# Design review: a minibinder against a bacterial XRE family transcriptional regulator

An arginine on a loop, flanked by a nearby leucine and proline, marked this site on a bacterial XRE family transcriptional regulator. The surrounding helices added more arginines, a histidine and a lysine.

Target sequence: MAPPRKNIDLPLPVRRLLRKLGGDIRAARLRRRIPTQIMAERASMSRMTLHKAEKGDPGVSLGNYATILFVLGLHDGLGDIADVKNDPVGQDLEEENLPQRIRRPGKSSGKKAAS

Starting 91-residue minibinder: DMIDFMKDSLEDAATFLRWAQASPGKLSRQSFANALSTVLAAIENHRKYKAKVEKDGKLDPKGKKEAEAGLKKIEKEIKKFIEEYIKAVNQ

The two are predicted to dock like this:
């Protein structure tokens, strides 16, 4: 009853993003002169799973993608993607729920002594 | 799926071979070794998949025909790579 693979229906921009990510991963691995067997061993996955990731397969877990990026030393940006500092829409929405922020932010703008 | 895997392996081997010819000393030797190990793995996967396709009488006829065509293409690419590898090693 359980199919061997779930069919994941993705918006076209997401599919294109994953294909680009997969290609970029493969290019980064090759630039580092790492053959598939060694990369798969370092990332604790099969060569076939790594091949699927390099094709941008949406069935490969985010944990596997993150681990591949970690082995390549390219993982740092992943932690910042949804950080509030990168979410101006979310910041604007929070300001709409805080009316006191409309009043006077400017008084603190330079009068504090540096420590 | 297996045909795509072998195709990508041969592209990797070709990339390592190009870098072997463009790299100095130790990096060149490492890239030659990577190219060789990669094509040897593709040869083994080709042998295994070919045997599986020949023995599995339950594949539908269209799927078997497509797999056999892919195997023939991969075989040609392996032979071409080996010729290029030997030329590069002998320069």
């Amino acid at each position: 009853m359980a199919p061997p693979r779930k069919n994941i229906d993705l918006p076209l921009p997401v599919r294109r993003l994953l294909r680009k990510l997969g290609g970029d991963i493969r290019a980064a691995r090759l630039r580092r002169r790492i053959p598939t067997q060694i990369m798969a061993e370092r990332a604790s996955m099969s060569r076939m799973t790594l091949h699927k990731a390099e094709k941008g397969d949406p069935g490969v877990s985010l944990g596997n993608y993150a681990t591949i990026l970690f082995v390549l030393g390219l993982h740092d940006g992943l932690g910042d993607i949804a950080d509030v500092k990168n979410d101006p829409v979310g910041q604007d929405l929070e300001e709409e729920n805080l009316p006191q922020r409309i009043r006077r932010p400017g008084k603190s703008s330079g009068k504090k002594a540096a420590s | 799926d297996m045909i795509d895997f072998m195709k990508d392996s041969l592209e990797d081997a070709a990339t390592f071979l190009r870098w072997a010819q463009a790299s100095p000393g130790k990096l060149s030797r490492q890239s030659f070794a990577n190219a060789l190990s990669t094509v040897l793995a593709a040869i083994e996967n080709h042998r295994k998949y070919k045997a599986k396709v020949e023995k599995d009488g339950k594949l539908d006829p269209k799927g078997k025909k497509e797999a056999e065509a892919g195997l023939k293409k991969i075989e040609k690419e392996i032979k071409k790579f080996i010729e290029e590898y030997i030329k590069a090693v002998n320069q």

All structures and binding outcomes came from computational predictions of the complex, and none was measured. Each step altered the best design so far, called the baseline, and all changes were to the binder.

## Step 1: W19F

W19, on the binder's first helix, rested against target L30, R31 and R33. In the predictions, W19F appeared to boost binding, and it was carried forward. F19 kept L30 and R33 but left R31, while binder T15 gained contact with L30. The smaller ring may have let the helix settle closer.

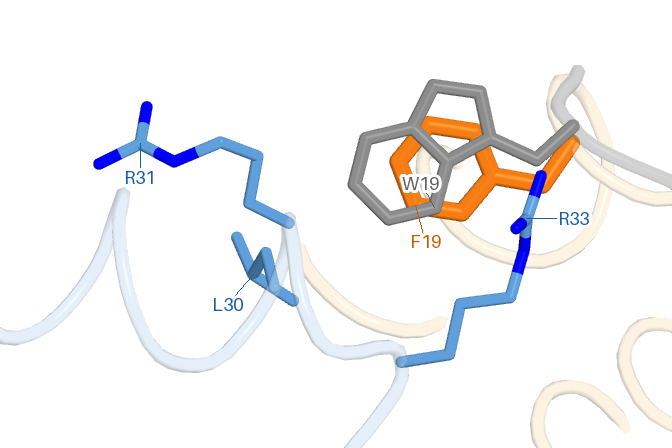
W19F beside target L30, R31 and R33, with the old side chain gray, the new one orange and target residues blue. The close-ups each come from a single predicted structure, whose polar contacts are dashed; the text counts only contacts that most of the models share.

## Step 2: S23D+S31W

Binder loop residue S23 hydrogen-bonded to target R33, which S31 on the second helix only grazed. With S23D+S31W, predicted affinity fell far below the baseline's, and the pair was dropped. No reliable pose emerged. Tryptophan may have crowded R33, but the changes were not tested separately.

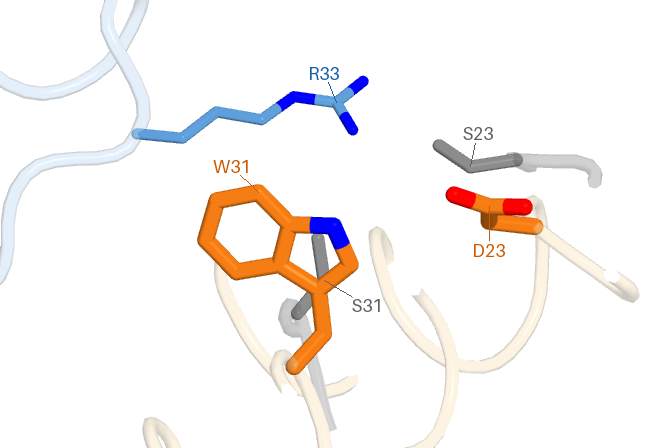
S23D+S31W near target R33.

## Step 3: F5T+N45E

On the first helix, F5 lay against target R47, M48 and H51; on the second, N45 brushed R47. When F5T+N45E was tried, modelled binding dropped, so the baseline stood. T5 retained only H51, while E45 formed a salt bridge and binder S9 a hydrogen bond with R47. These gains apparently could not repay the lost aromatic packing.

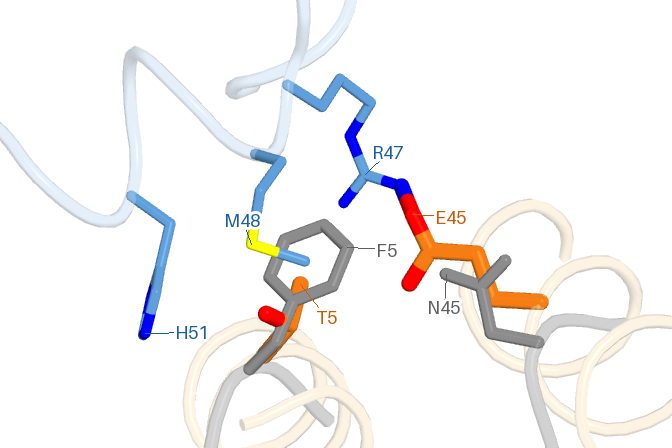
F5T+N45E with target R47, M48 and H51.

## Step 4: D8E+F16L

Along the first helix, D8 hydrogen-bonded with target R26 and H51 and paired with K55, while F16 covered target L30, R33 and P35. The binder bearing D8E+F16L was predicted to stick far worse than the baseline and was discarded. It could not be placed confidently. Either a longer acid or a missing ring might have disturbed the fit.

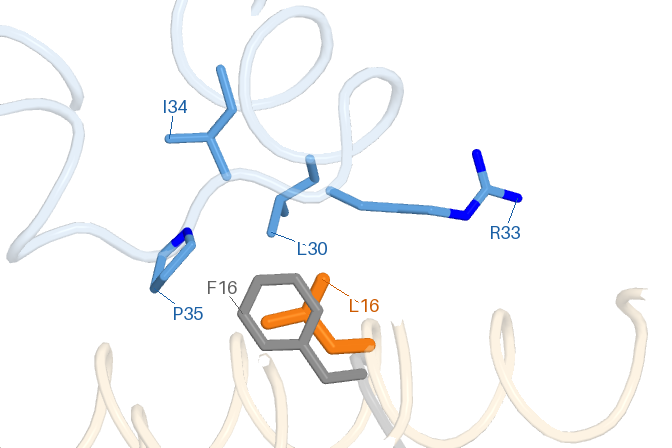
F16L among target L30, R33, I34 and P35.

## Step 5: A42V

A42, on the second helix, had no consistent contact with the target. There was reason to expect that A42V made binding neither stronger nor weaker, and the baseline stayed. Valine found no lasting partner either, which probably explained the indifference.

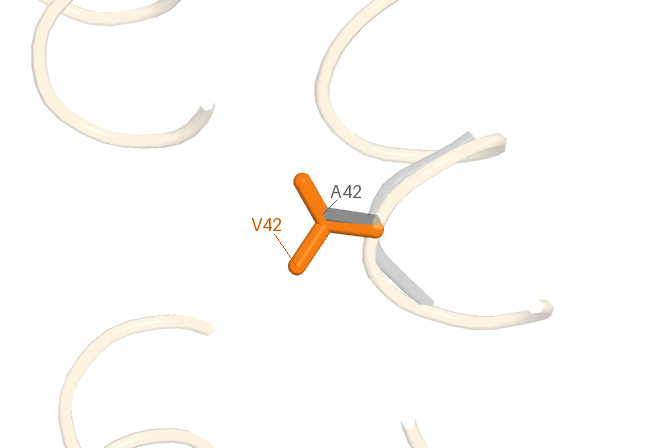
A42V, with no target residue close enough to draw.

## Step 6: D8Q+E11K

D8 engaged target R26, H51 and K55, and E11, a helical turn along, formed a salt bridge with R26. In computed binding, D8Q+E11K greatly underperformed the baseline and was rejected. Q8 leaned on R26 and H51 without the former polar bonds, and K11 scarcely reached R26. Removing acids and adding positive charge probably suited this basic patch poorly.

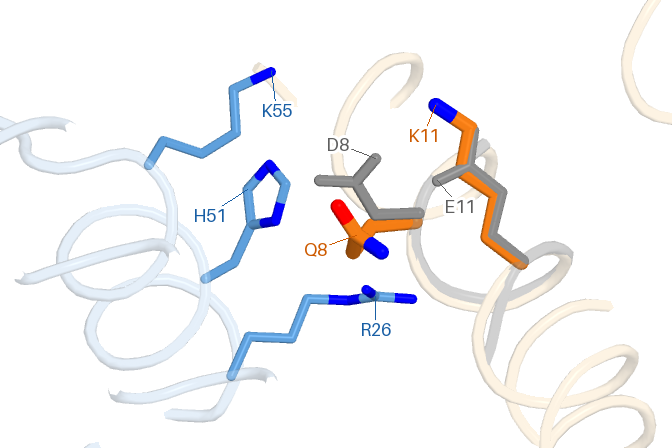
D8Q+E11K facing target R26, H51 and K55.

## Step 7: D8E+L27Q

D8 bonded to target R26, H51 and K55, whereas L27, early in the second helix, had no regular target partner. As modelled, D8E+L27Q appeared neutral and was not adopted. E8 held H51 and K55 but released R26, and binder S23 lost its hydrogen bond to target R33. This tolerance of glutamate pointed to F16L as the likelier problem in step 4.

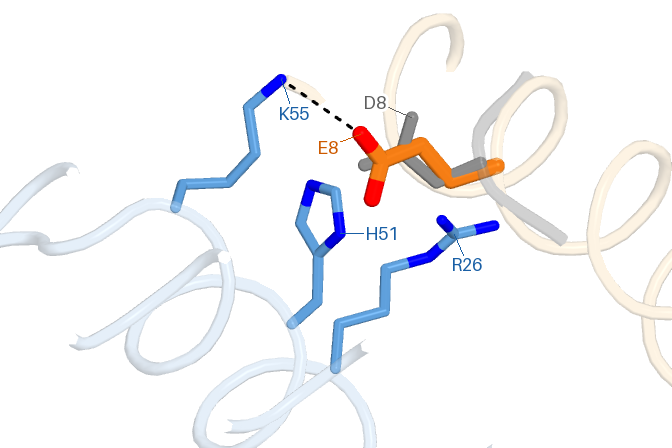
D8E with target R26, H51 and K55.

## Step 8: D4S+D8I

D4, near the start of the first helix, shared D8's partners, hydrogen-bonding to target H51 and pairing with K55; D8 also bonded to R26. Under D4S+D8I, predicted affinity diminished sharply, leaving the baseline in place. No dependable pose was found. Stripping both acids from beside K55 was a plausible cause, as was isoleucine's hydrophobic bulk.

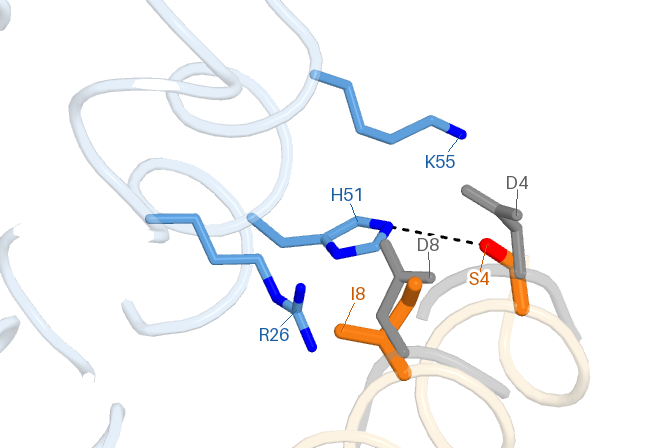
D4S+D8I near target R26, H51 and K55.

## Step 9: F16I+S31Q

F16 sat against target L30, R33 and P35, and S31 lightly touched R33. On trying F16I+S31Q, the model showed binding dropping steeply, and neither change was kept. Without a trustworthy pose the cause stayed uncertain, though the result echoed the earlier loss of the F16 ring.

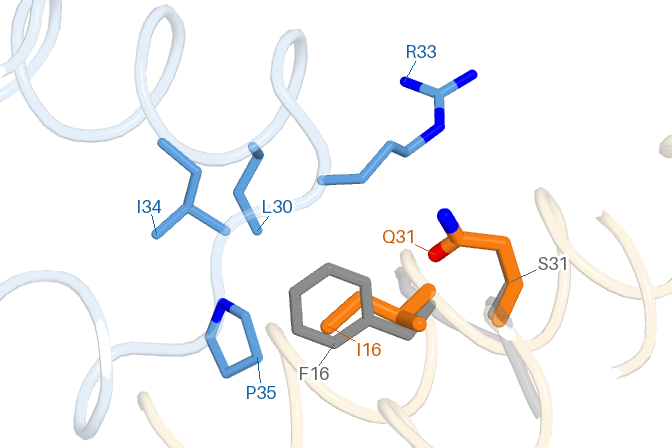
F16I+S31Q beside target L30, R33, I34 and P35.

## Step 10: F5L+D12W

F5 covered target R47, M48 and H51. D12, midway along the first helix, formed salt bridges with target R26 and R29 and touched L30. The binder carrying F5L+D12W was expected to hold far less well than the baseline and was set aside. Its placement was unresolved. Putting a bulky, uncharged ring beside the arginines probably hurt, although F5L may have contributed.

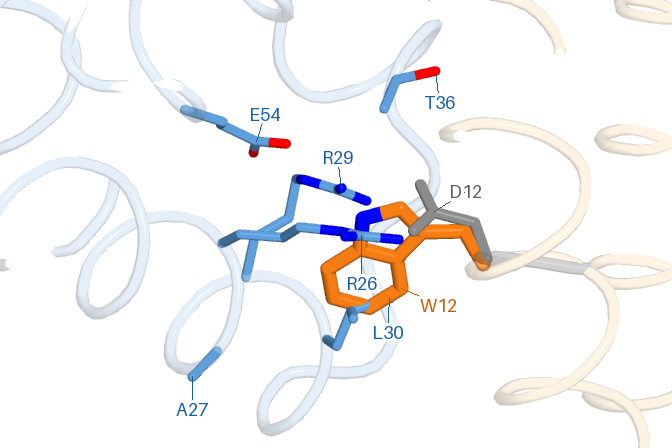
D12W, laid onto the earlier design's pose, with target R26, R29, L30 and their neighbours.

## Step 11: S9E+A42V

Neither S9, on the first helix, nor A42 touched the target consistently. The predictions gave reason to expect stronger binding from S9E+A42V, which became the baseline. E9 lay against target T36, hydrogen-bonded to it and formed a salt bridge with R47. Because V42 still lacked a partner and had been neutral alone, glutamate's reach and charge likely supplied the gain.

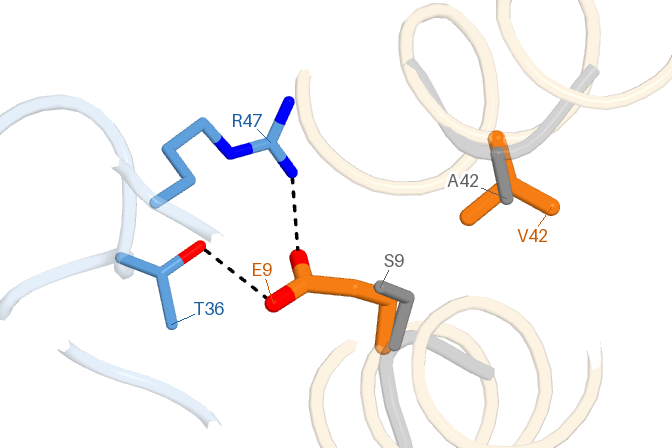
S9E+A42V with target T36 and R47.

## Step 12: L27E+N45D

L27 had no stable contact, and N45 only skimmed target R47. In predicted binding, L27E+N45D outperformed the baseline and replaced it. E27 formed a salt bridge with target R33, and D45 with R47. Together these second-helix acids apparently outweighed the loss of binder D8's backbone hydrogen bond to target R26 and binder D12's packing against target L30.

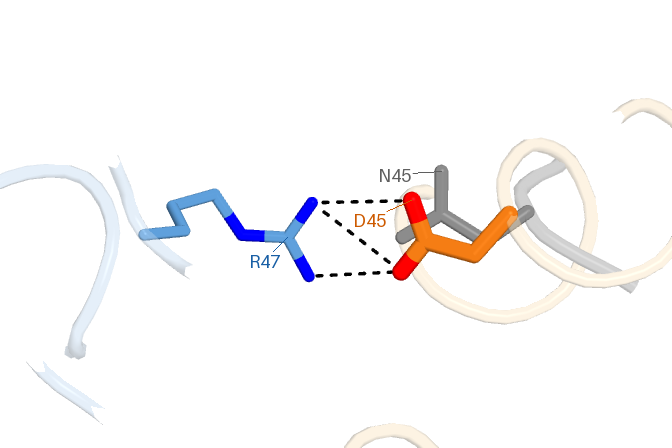
N45D beside target R47.

## Step 13: N34M+T38L

On the second helix, N34 hydrogen-bonded to the backbone of target R33 and rested on P35, which binder T38 grazed. In the model, N34M+T38L appeared to compromise binding severely, and it was dropped. M34 kept P35 but lost the hydrogen bond, L38 merely brushed target P35 and T36, and binder E9 stopped packing against T36. Added hydrophobic bulk seemed a poor substitute for a well-placed amide.

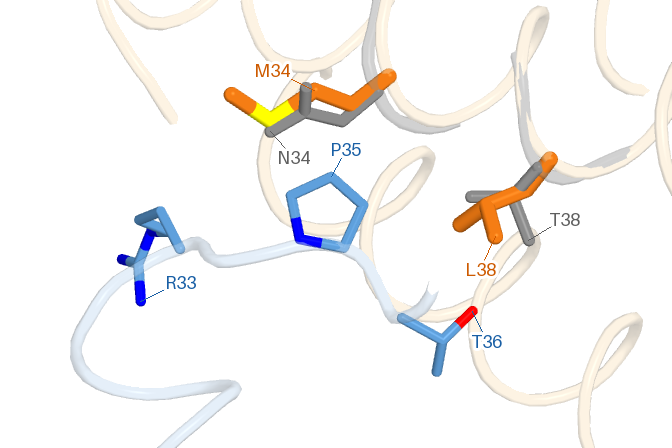
N34M+T38L along target R33, P35 and T36.

## Step 14: D8S

D8 now packed against and hydrogen-bonded to target H51 and paired with K55. With D8S, predicted affinity was about retained, and the baseline went unchanged. S8 made only glancing contact with target R26, H51 and K55. The contacts did not explain this tolerance, though the acids added elsewhere may have made D8 dispensable.

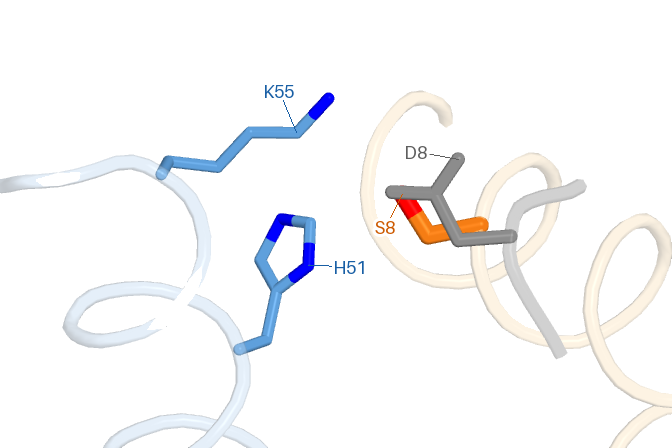
D8S near target H51 and K55.

## Step 15: F16I+N34L

F16 lay on target L30, R33 and P35, while N34 held the R33 backbone and touched P35. F16I+N34L was tried, and computed binding fell heavily, so the baseline remained. I16 reached only P35, L34 met target P35 and I38 without the hydrogen bond, and binder F19 lost target L30. Both changes plausibly loosened the grip on the loop.

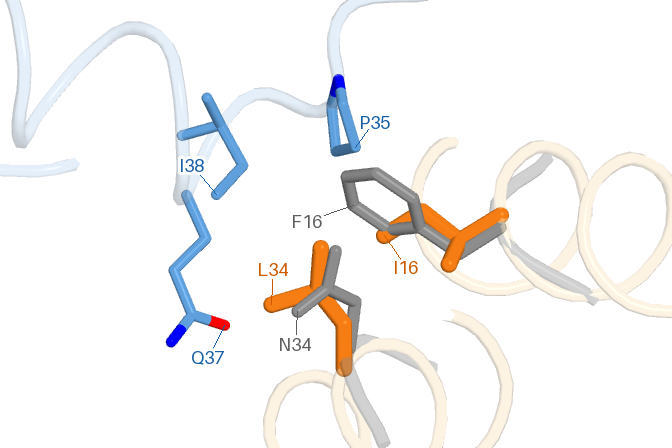
F16I+N34L, with the old binder laid onto the new pose, beside target P35, Q37 and I38.

## Step 16: D8T

D8 still engaged target H51 and K55. The binder bearing D8T was predicted to stick about as well as the baseline, which was kept. T8 simply leaned on H51, while binder D4 gained a hydrogen bond to that histidine, perhaps compensating.

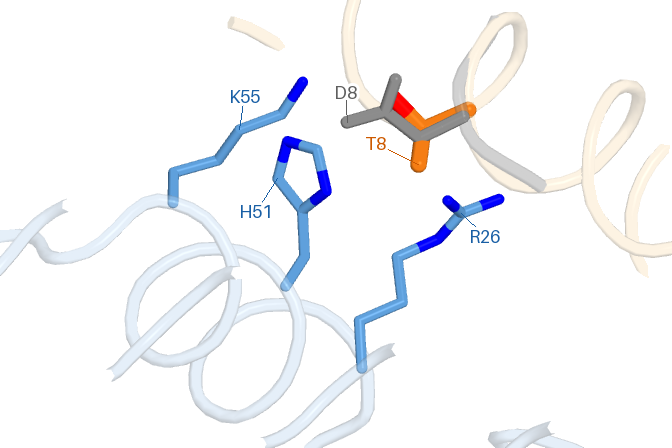
D8T with target R26, H51 and K55.

## Step 17: F19Q

F19 rested on target L30 and R33. There was reason to expect binding to be neither stronger nor weaker with F19Q, and it was not carried forward. Q19 hydrogen-bonded to the L30 backbone, and binder D8, D12 and S23 regained contacts with target R26, L30 and R33, respectively. These may have offset the lost ring.

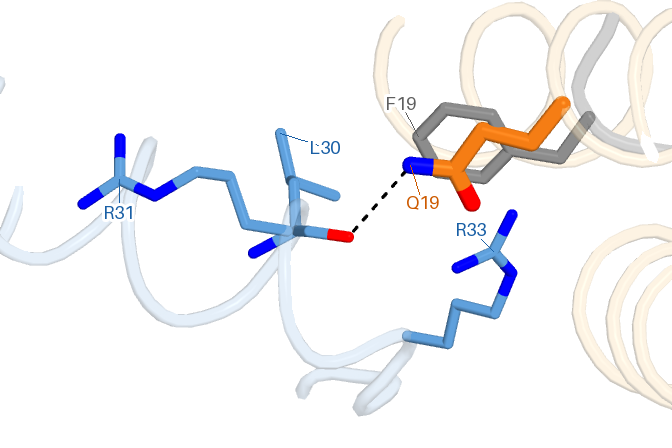
F19Q beside target L30, R31 and R33.

## The final design

The best design came from step 12 and carried S9E+W19F+L27E+A42V+N45D. It was predicted to bind far better than the start, with a confidently modelled interface.

Final sequence: DMIDFMKDELEDAATFLRFAQASPGKESRQSFANALSTVLAVIEDHRKYKAKVEKDGKLDPKGKKEAEAGLKKIEKEIKKFIEEYIKAVNQ

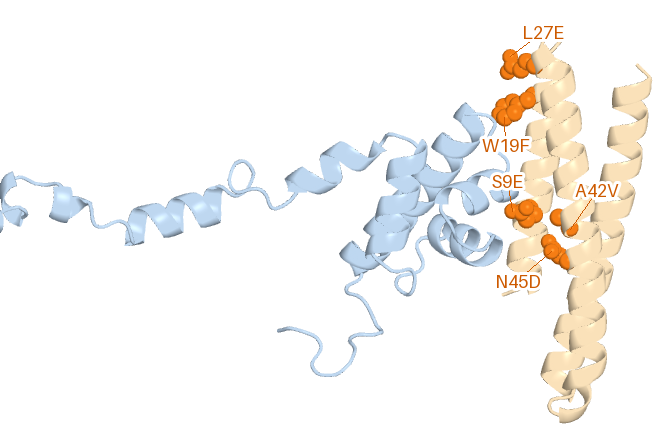
The final complex, with the target pale blue, the binder pale orange and side chains differing from the start as orange spheres.

## What this target wants

The predictions favored acids facing the target's arginines: binder D12 at R26 and R29, E9 and D45 at R47, and E27 at R33. They also favored aromatic packing, with binder F5 on target R47, M48 and H51 and binder F16 on target L30, R33 and P35, plus the amide of binder N34 on the R33 backbone. Evidence for all these positions came from paired changes, so their individual roles remained inferences.

Other binder positions allowed more freedom. At 19, phenylalanine beat tryptophan and glutamine later matched it. Position 8 accepted serine or threonine once other acids were installed, and 42 took alanine or valine. The predictions disfavored combinations that removed the F5 or F16 ring, made N34 hydrophobic, put bulk at 12 or 31, or stripped the acid from 8 together with that at 4 or 11.